# Fitting a minibinder to the loops of a cupin

How does a small protein grip a surface made largely of loops? This site on a cupin from Nitrosotenuis posed that problem twice over. One stretch offered proline, alanines and exposed backbone, while another presented histidines, threonine and tyrosine, mixing flat rings with polar groups.

The target sequence: MLVVDTYAIPAACGAEESTIRQIFHPHTYKLETRYSIAHCTLGPGKSTKPHMLKSSEVYYIIKGSGTIYVDKESADVGPGKSVYVPPNSRQSIKNTSDVQLEFLCIVDPAWRKEDERFD

The starting minibinder, 91 residues long: GRMLSKKQIEALKKIAEELVKKSKGKSESKYKLGKKLLKLLESKDLEKIAKKAQKSFNKMWKEGLMFDTPDPEINSLVVQFFVLLYKIKNQ

All structures and outcomes here came from computational prediction and scoring of the interface, not from measurement. Each variant was compared with the template, meaning the best design up to that point. The binder faced the target with helix 3, helix 4 and the loop connecting them.

## Around the proline and alanine patch

F57D, in helix 3, made a far poorer predicted binder. The phenylalanine had covered target P10, A11 and A12, and with aspartate the complex could not be modelled reliably. A short, charged side chain probably had little to offer this nonpolar patch.

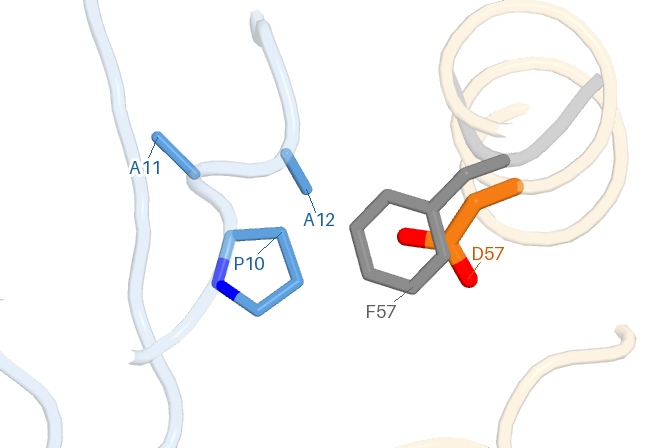
F57D beside target P10, A11 and A12, with the old side chain gray, the new one orange and target residues blue. These views use one predicted model apiece and draw its polar contacts as dashes; some don't hold up in repeat predictions, and the text doesn't count them.

G64N in the loop and F82L in helix 4 together scored below the template. G64 had only grazed target K113, while F82 rested against target P10. The variant had no dependable pose, so the cost could have come from losing glycine's flexibility, the aromatic ring or both.

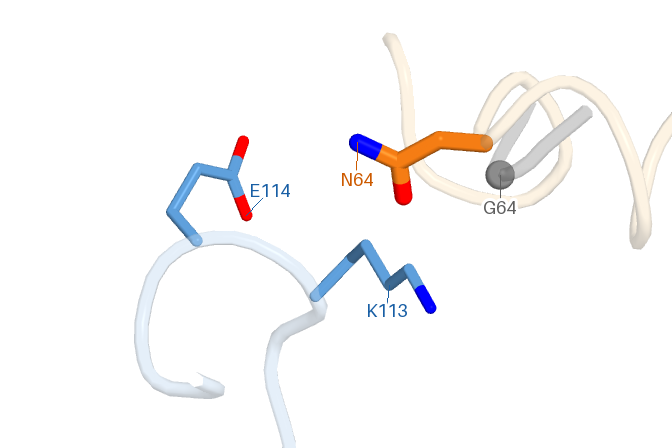
G64N near target K113 and E114.

With F57L, predicted affinity decreased. Leucine still reached target P10 but let go of A11 and A12, suggesting that a hydrophobic side chain also needed the breadth of a ring to span this patch.

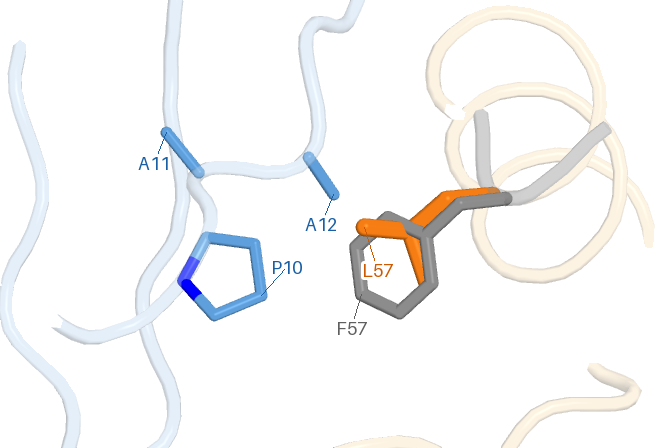
F57L beside target P10, A11 and A12.

## The connecting loop and its flanking helices

The loop mutation P70A left predicted affinity about unchanged and was not carried forward. Alanine lay against target H27 as proline had, so this contact apparently did not require proline's rigid ring.

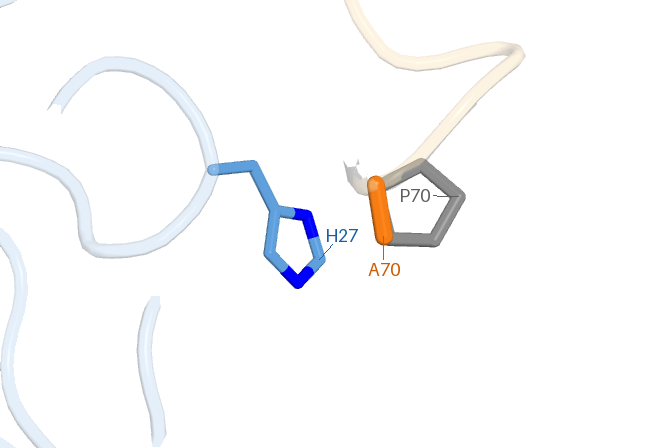
P70A next to target H27.

Pairing F67I in the loop with V83F in helix 4 was computed to be unfavorable. Isoleucine held on to target H25, H27 and W111 but lost Q22, and binder P70 came away from H27. F83 pressed against target A8 and P10, which valine had only brushed, yet that closer contact did not make the pair worthwhile.

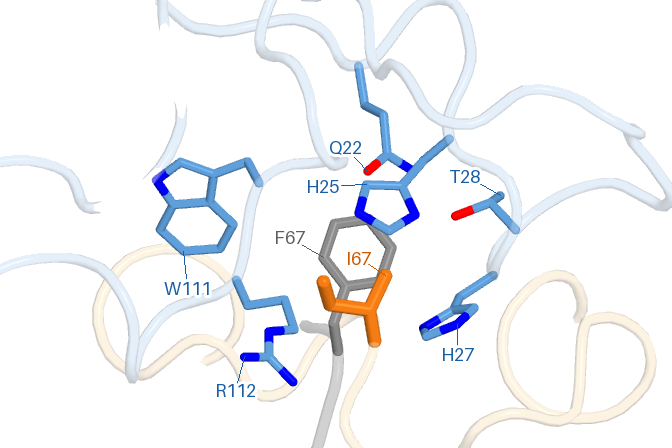
F67I among target Q22, H25, H27 and W111.

The modelled interface deteriorated with W61S in helix 3 and Y86W in helix 4. W61 had bridged target A12 and Q22, and Y86 had touched target P10. The variant could not be placed with confidence. Serine may have left a gap, or the new tryptophan may have crowded its neighbors.

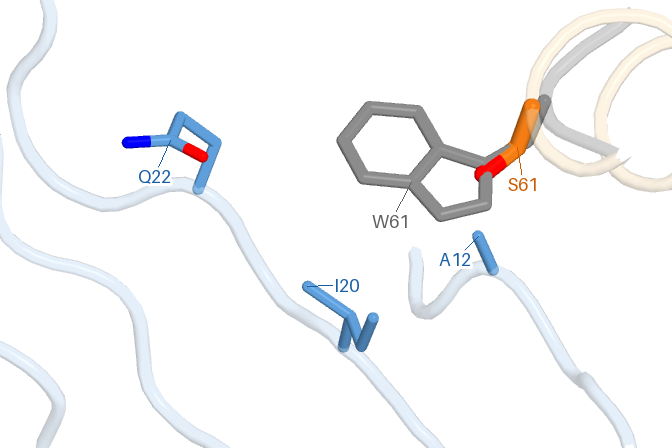
W61S near target A12, I20 and Q22.

N58F in helix 3, combined with Y86L, gave a poorer predicted binder. F58 lay against target A12 and C13 but could not replace asparagine's hydrogen bond to the C13 backbone, and L86 only skimmed target A8 and P10. Binder V83 gained contact with A8, but Q54 lost its hydrogen bond to the target's A11 backbone, F57 lost A11, and F67 lost target W111. Leaving backbone groups without partners plausibly contributed.

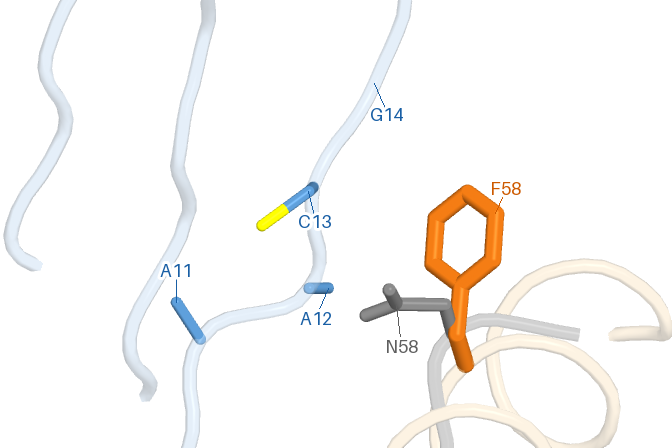
N58F alongside target A11 through G14.

F67M with Y86G scored about level with the template, which stayed in place. Methionine retained target H25 and H27 while giving up Q22 and W111, and glycine lost the contact with target P10. Those lost contacts appeared dispensable, at least in this combination.

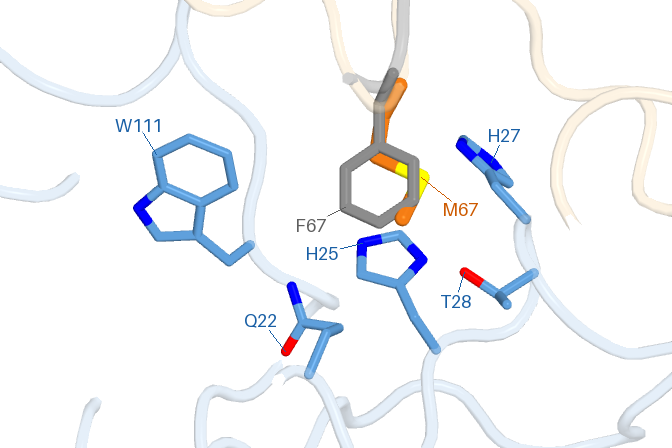
F67M among target Q22, H25, H27 and W111.

## Along helices 3 and 4

I88L, in helix 4, was computed to be roughly neutral and was set aside. Neither side chain made lasting contact with the target, and the swap preserved size and hydrophobicity.

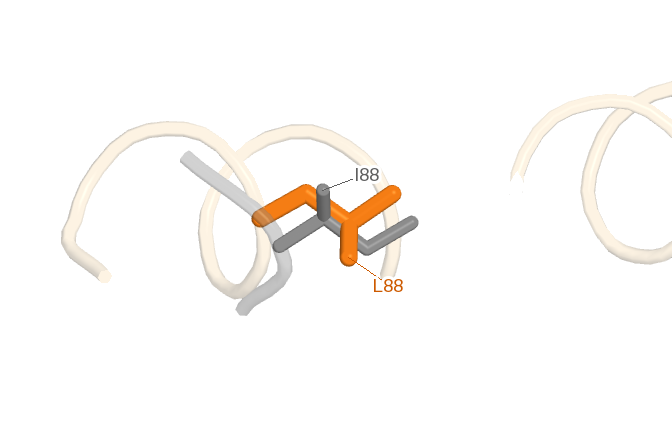
I88L, with no target residue close enough to draw.

Predicted affinity decreased sharply with F82D and Y86T. Both original rings had leaned on target P10, and no reliable pose emerged without them. Since an earlier variant had tolerated glycine at 86, the likelier culprit was the charge placed beside the target's proline at binder position 82, though it was not tested alone.

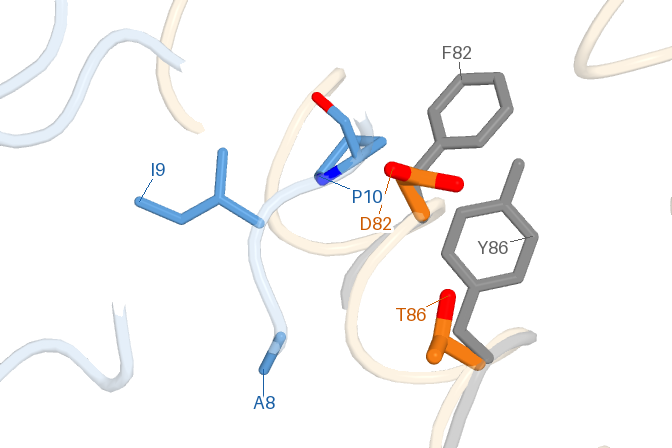
F82D and Y86T laid onto the template's pose, near target A8, I9 and P10.

N75L, in helix 4, scored far below the template. Asparagine had formed a hydrogen bond to the backbone of target H27, and the leucine variant had no trustworthy placement. Leucine is similar in size but cannot make that bond, which pointed to the polar amide as an anchor.

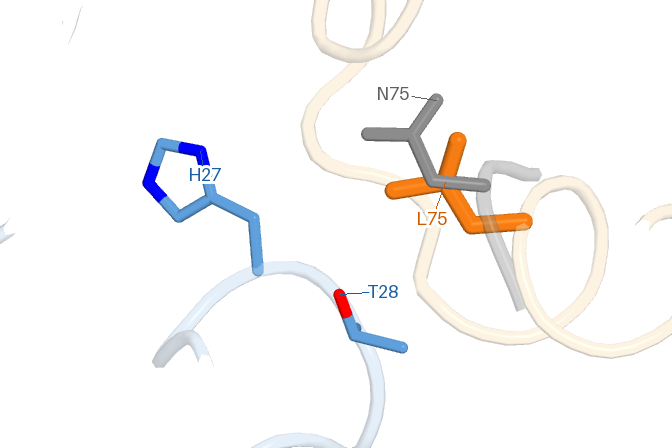
N75L beside target H27 and T28.

Combining F57I with the loop mutation D71Y made the modelled interface deteriorate. Isoleucine kept target A12 but lost P10 and A11, while Y71, like the aspartate, hardly reached target H27. Binder F67 gained a backbone hydrogen bond to H27 but lost target W111, and binder P72 lost target T28. The reduced coverage at 57 echoed leucine's, although D71Y may have shared the blame.

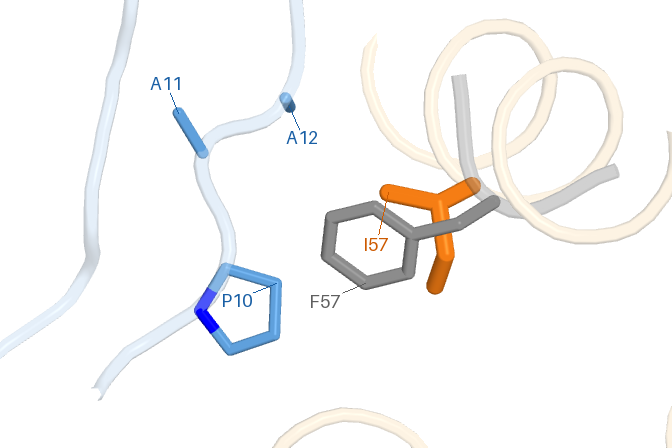
F57I beside target P10, A11 and A12.

F57Y was about as good a predicted binder as the template and was not adopted. Tyrosine covered target P10, A11 and A12 just as phenylalanine had, supporting the idea that a flat aromatic ring suited this surface.

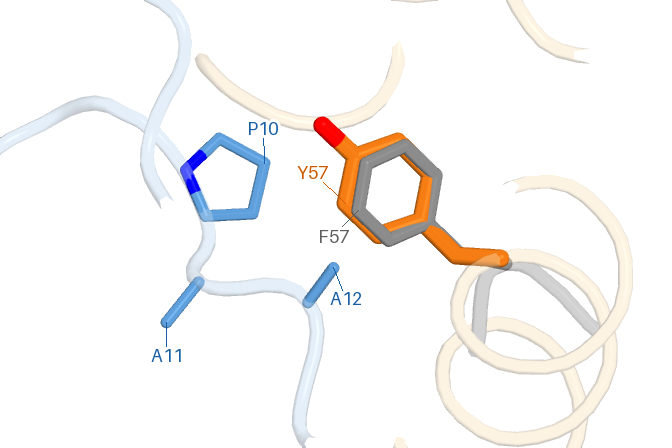
F57Y beside target P10, A11 and A12.

I49V in helix 3 and L84A in helix 4 together increased predicted affinity greatly, and this variant became the template. Neither position had steady contact with the target before or after. Elsewhere, binder V83 settled against target A8 and Y86 against target Y7 and A8, while F67 lost target W111. The smaller side chains may have let helix 4 sit differently, but the contacts did not establish how, or which mutation mattered.

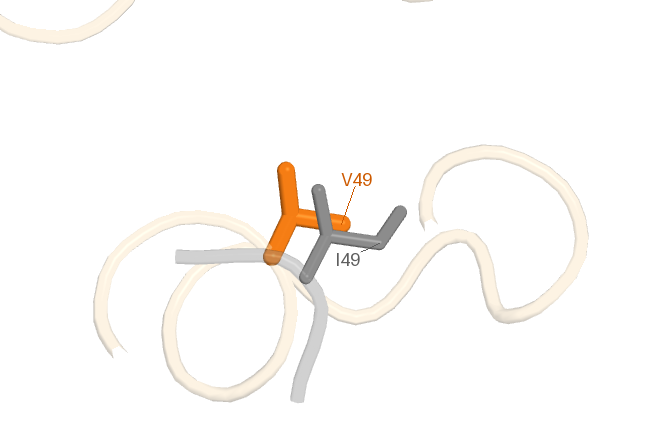
I49V, with no target residue close enough to draw.

## Facing the target's histidine loop and N-terminal stretch

P72T with N75H, both in helix 4, was computed to be strongly unfavorable. Proline had rested on target T28, Y29 and K30, whereas threonine touched H27 instead, and binder P70 lost its own contact with H27. H75 preserved the hydrogen bond to the target's H27 backbone, so that bond alone was evidently not enough.

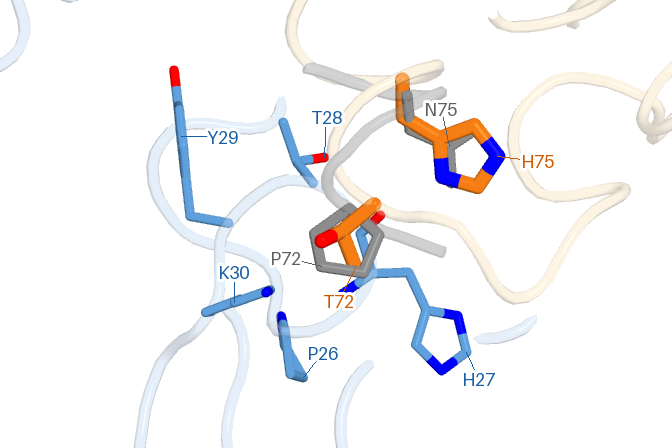
P72T and N75H along target P26 through K30.

Y86H made little difference to predicted affinity, and tyrosine was retained. The smaller histidine kept target A8 and lost Y7, another sign that this position was forgiving.

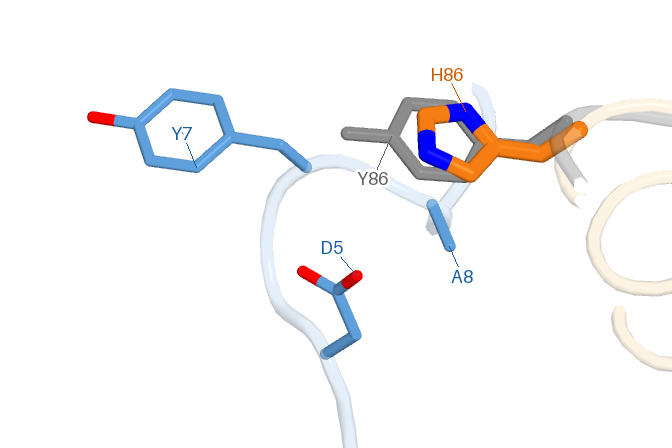
Y86H near target D5, Y7 and A8.

F57Y together with D71T scored below the template. Y57 kept the ring's contacts and added a hydrogen bond to the target's P10 backbone, while T71 remained at the fringe of target H27. The backbones of binder F67 and T69 gained hydrogen bonds to H27, and W61 reached target I20. However, binder V83 lost target A8, and Y86 lost both Y7 and A8, which may have outweighed the gains. F57Y had been neutral only on the earlier template, so D71T could not be singled out.

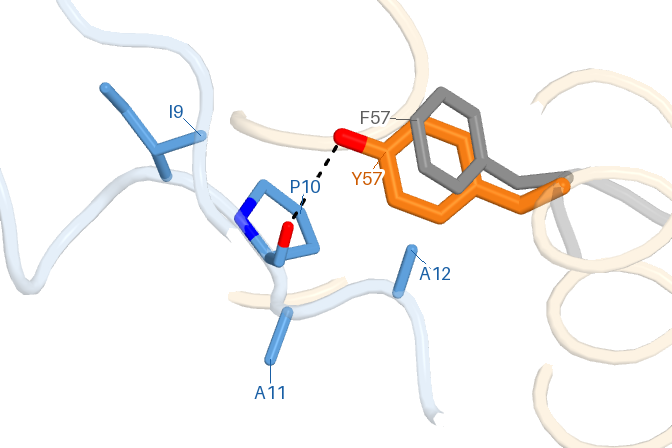
F57Y alongside target I9 through A12.

With F67Y, the modelled interface improved, and the mutation joined the template. Tyrosine kept the ring against target H25 and H27 and added both packing and a hydrogen bond with T28, which binder P72 no longer touched. Its hydroxyl probably suited the polar threonine beside the histidines.

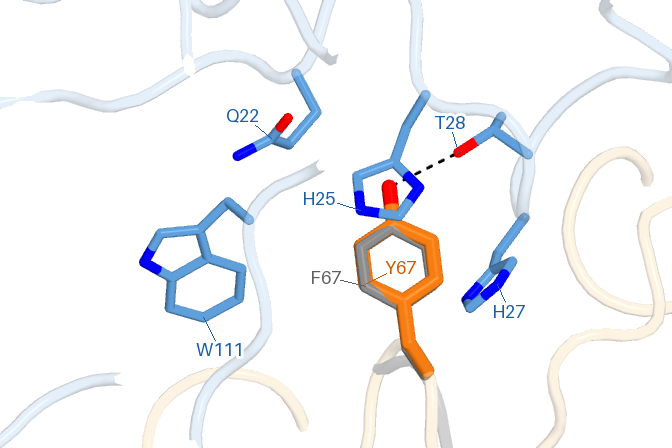
F67Y among target H25, H27 and T28.

F82V produced a far poorer predicted binder. Valine still touched target P10, binder V79 gained contact with target T28, and Y86 formed a hydrogen bond to the target's Y7 backbone, while F57 lost target A11. These shifts did not readily explain so large a drop, though valine presumably covered the proline less fully.

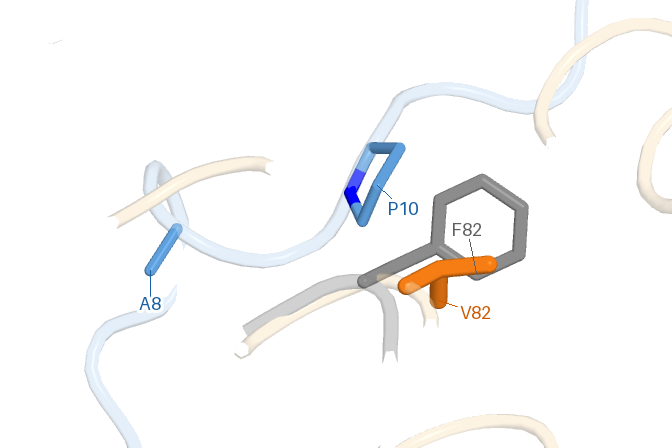
F82V near target A8 and P10.

## The whole interface

The best design carried I49V, F67Y and L84A. It scored far above the starting design, with a confidently predicted interface.

Its sequence: GRMLSKKQIEALKKIAEELVKKSKGKSESKYKLGKKLLKLLESKDLEKVAKKAQKSFNKMWKEGLMYDTPDPEINSLVVQFFVALYKIKNQ

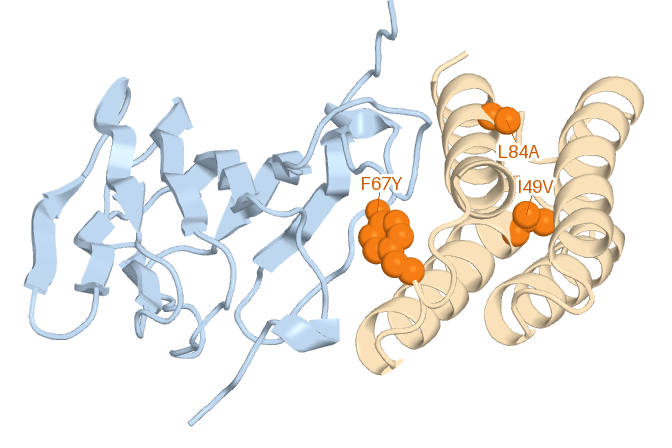
The final complex, with the target pale blue, the binder pale orange and side chains that differ from the start as orange spheres.

The predictions favored aromatic rings around target P10: phenylalanine at binder position 82, and phenylalanine at 57, where tyrosine also served in the starting design. Every variant with aspartate or a branched aliphatic side chain at either position scored lower. They also favored keeping the amides of binder Q54, N58 and N75, which bonded to the target backbone at A11, C13 and H27 respectively, with the clearest evidence for N75.

At the target's histidine loop, the preferred residue at binder position 67 was tyrosine, offering a ring to the histidines and a hydrogen bond to T28. Binder W61 and P72 looked worth keeping, as did the smaller V49 and A84 away from the contact surface, although all were tested only in pairs. Positions 70, 86 and 88 allowed some freedom. Above all, the models argued against shrinking or charging the rings at 57 and 82, and against trading a backbone-binding amide for a hydrophobic side chain.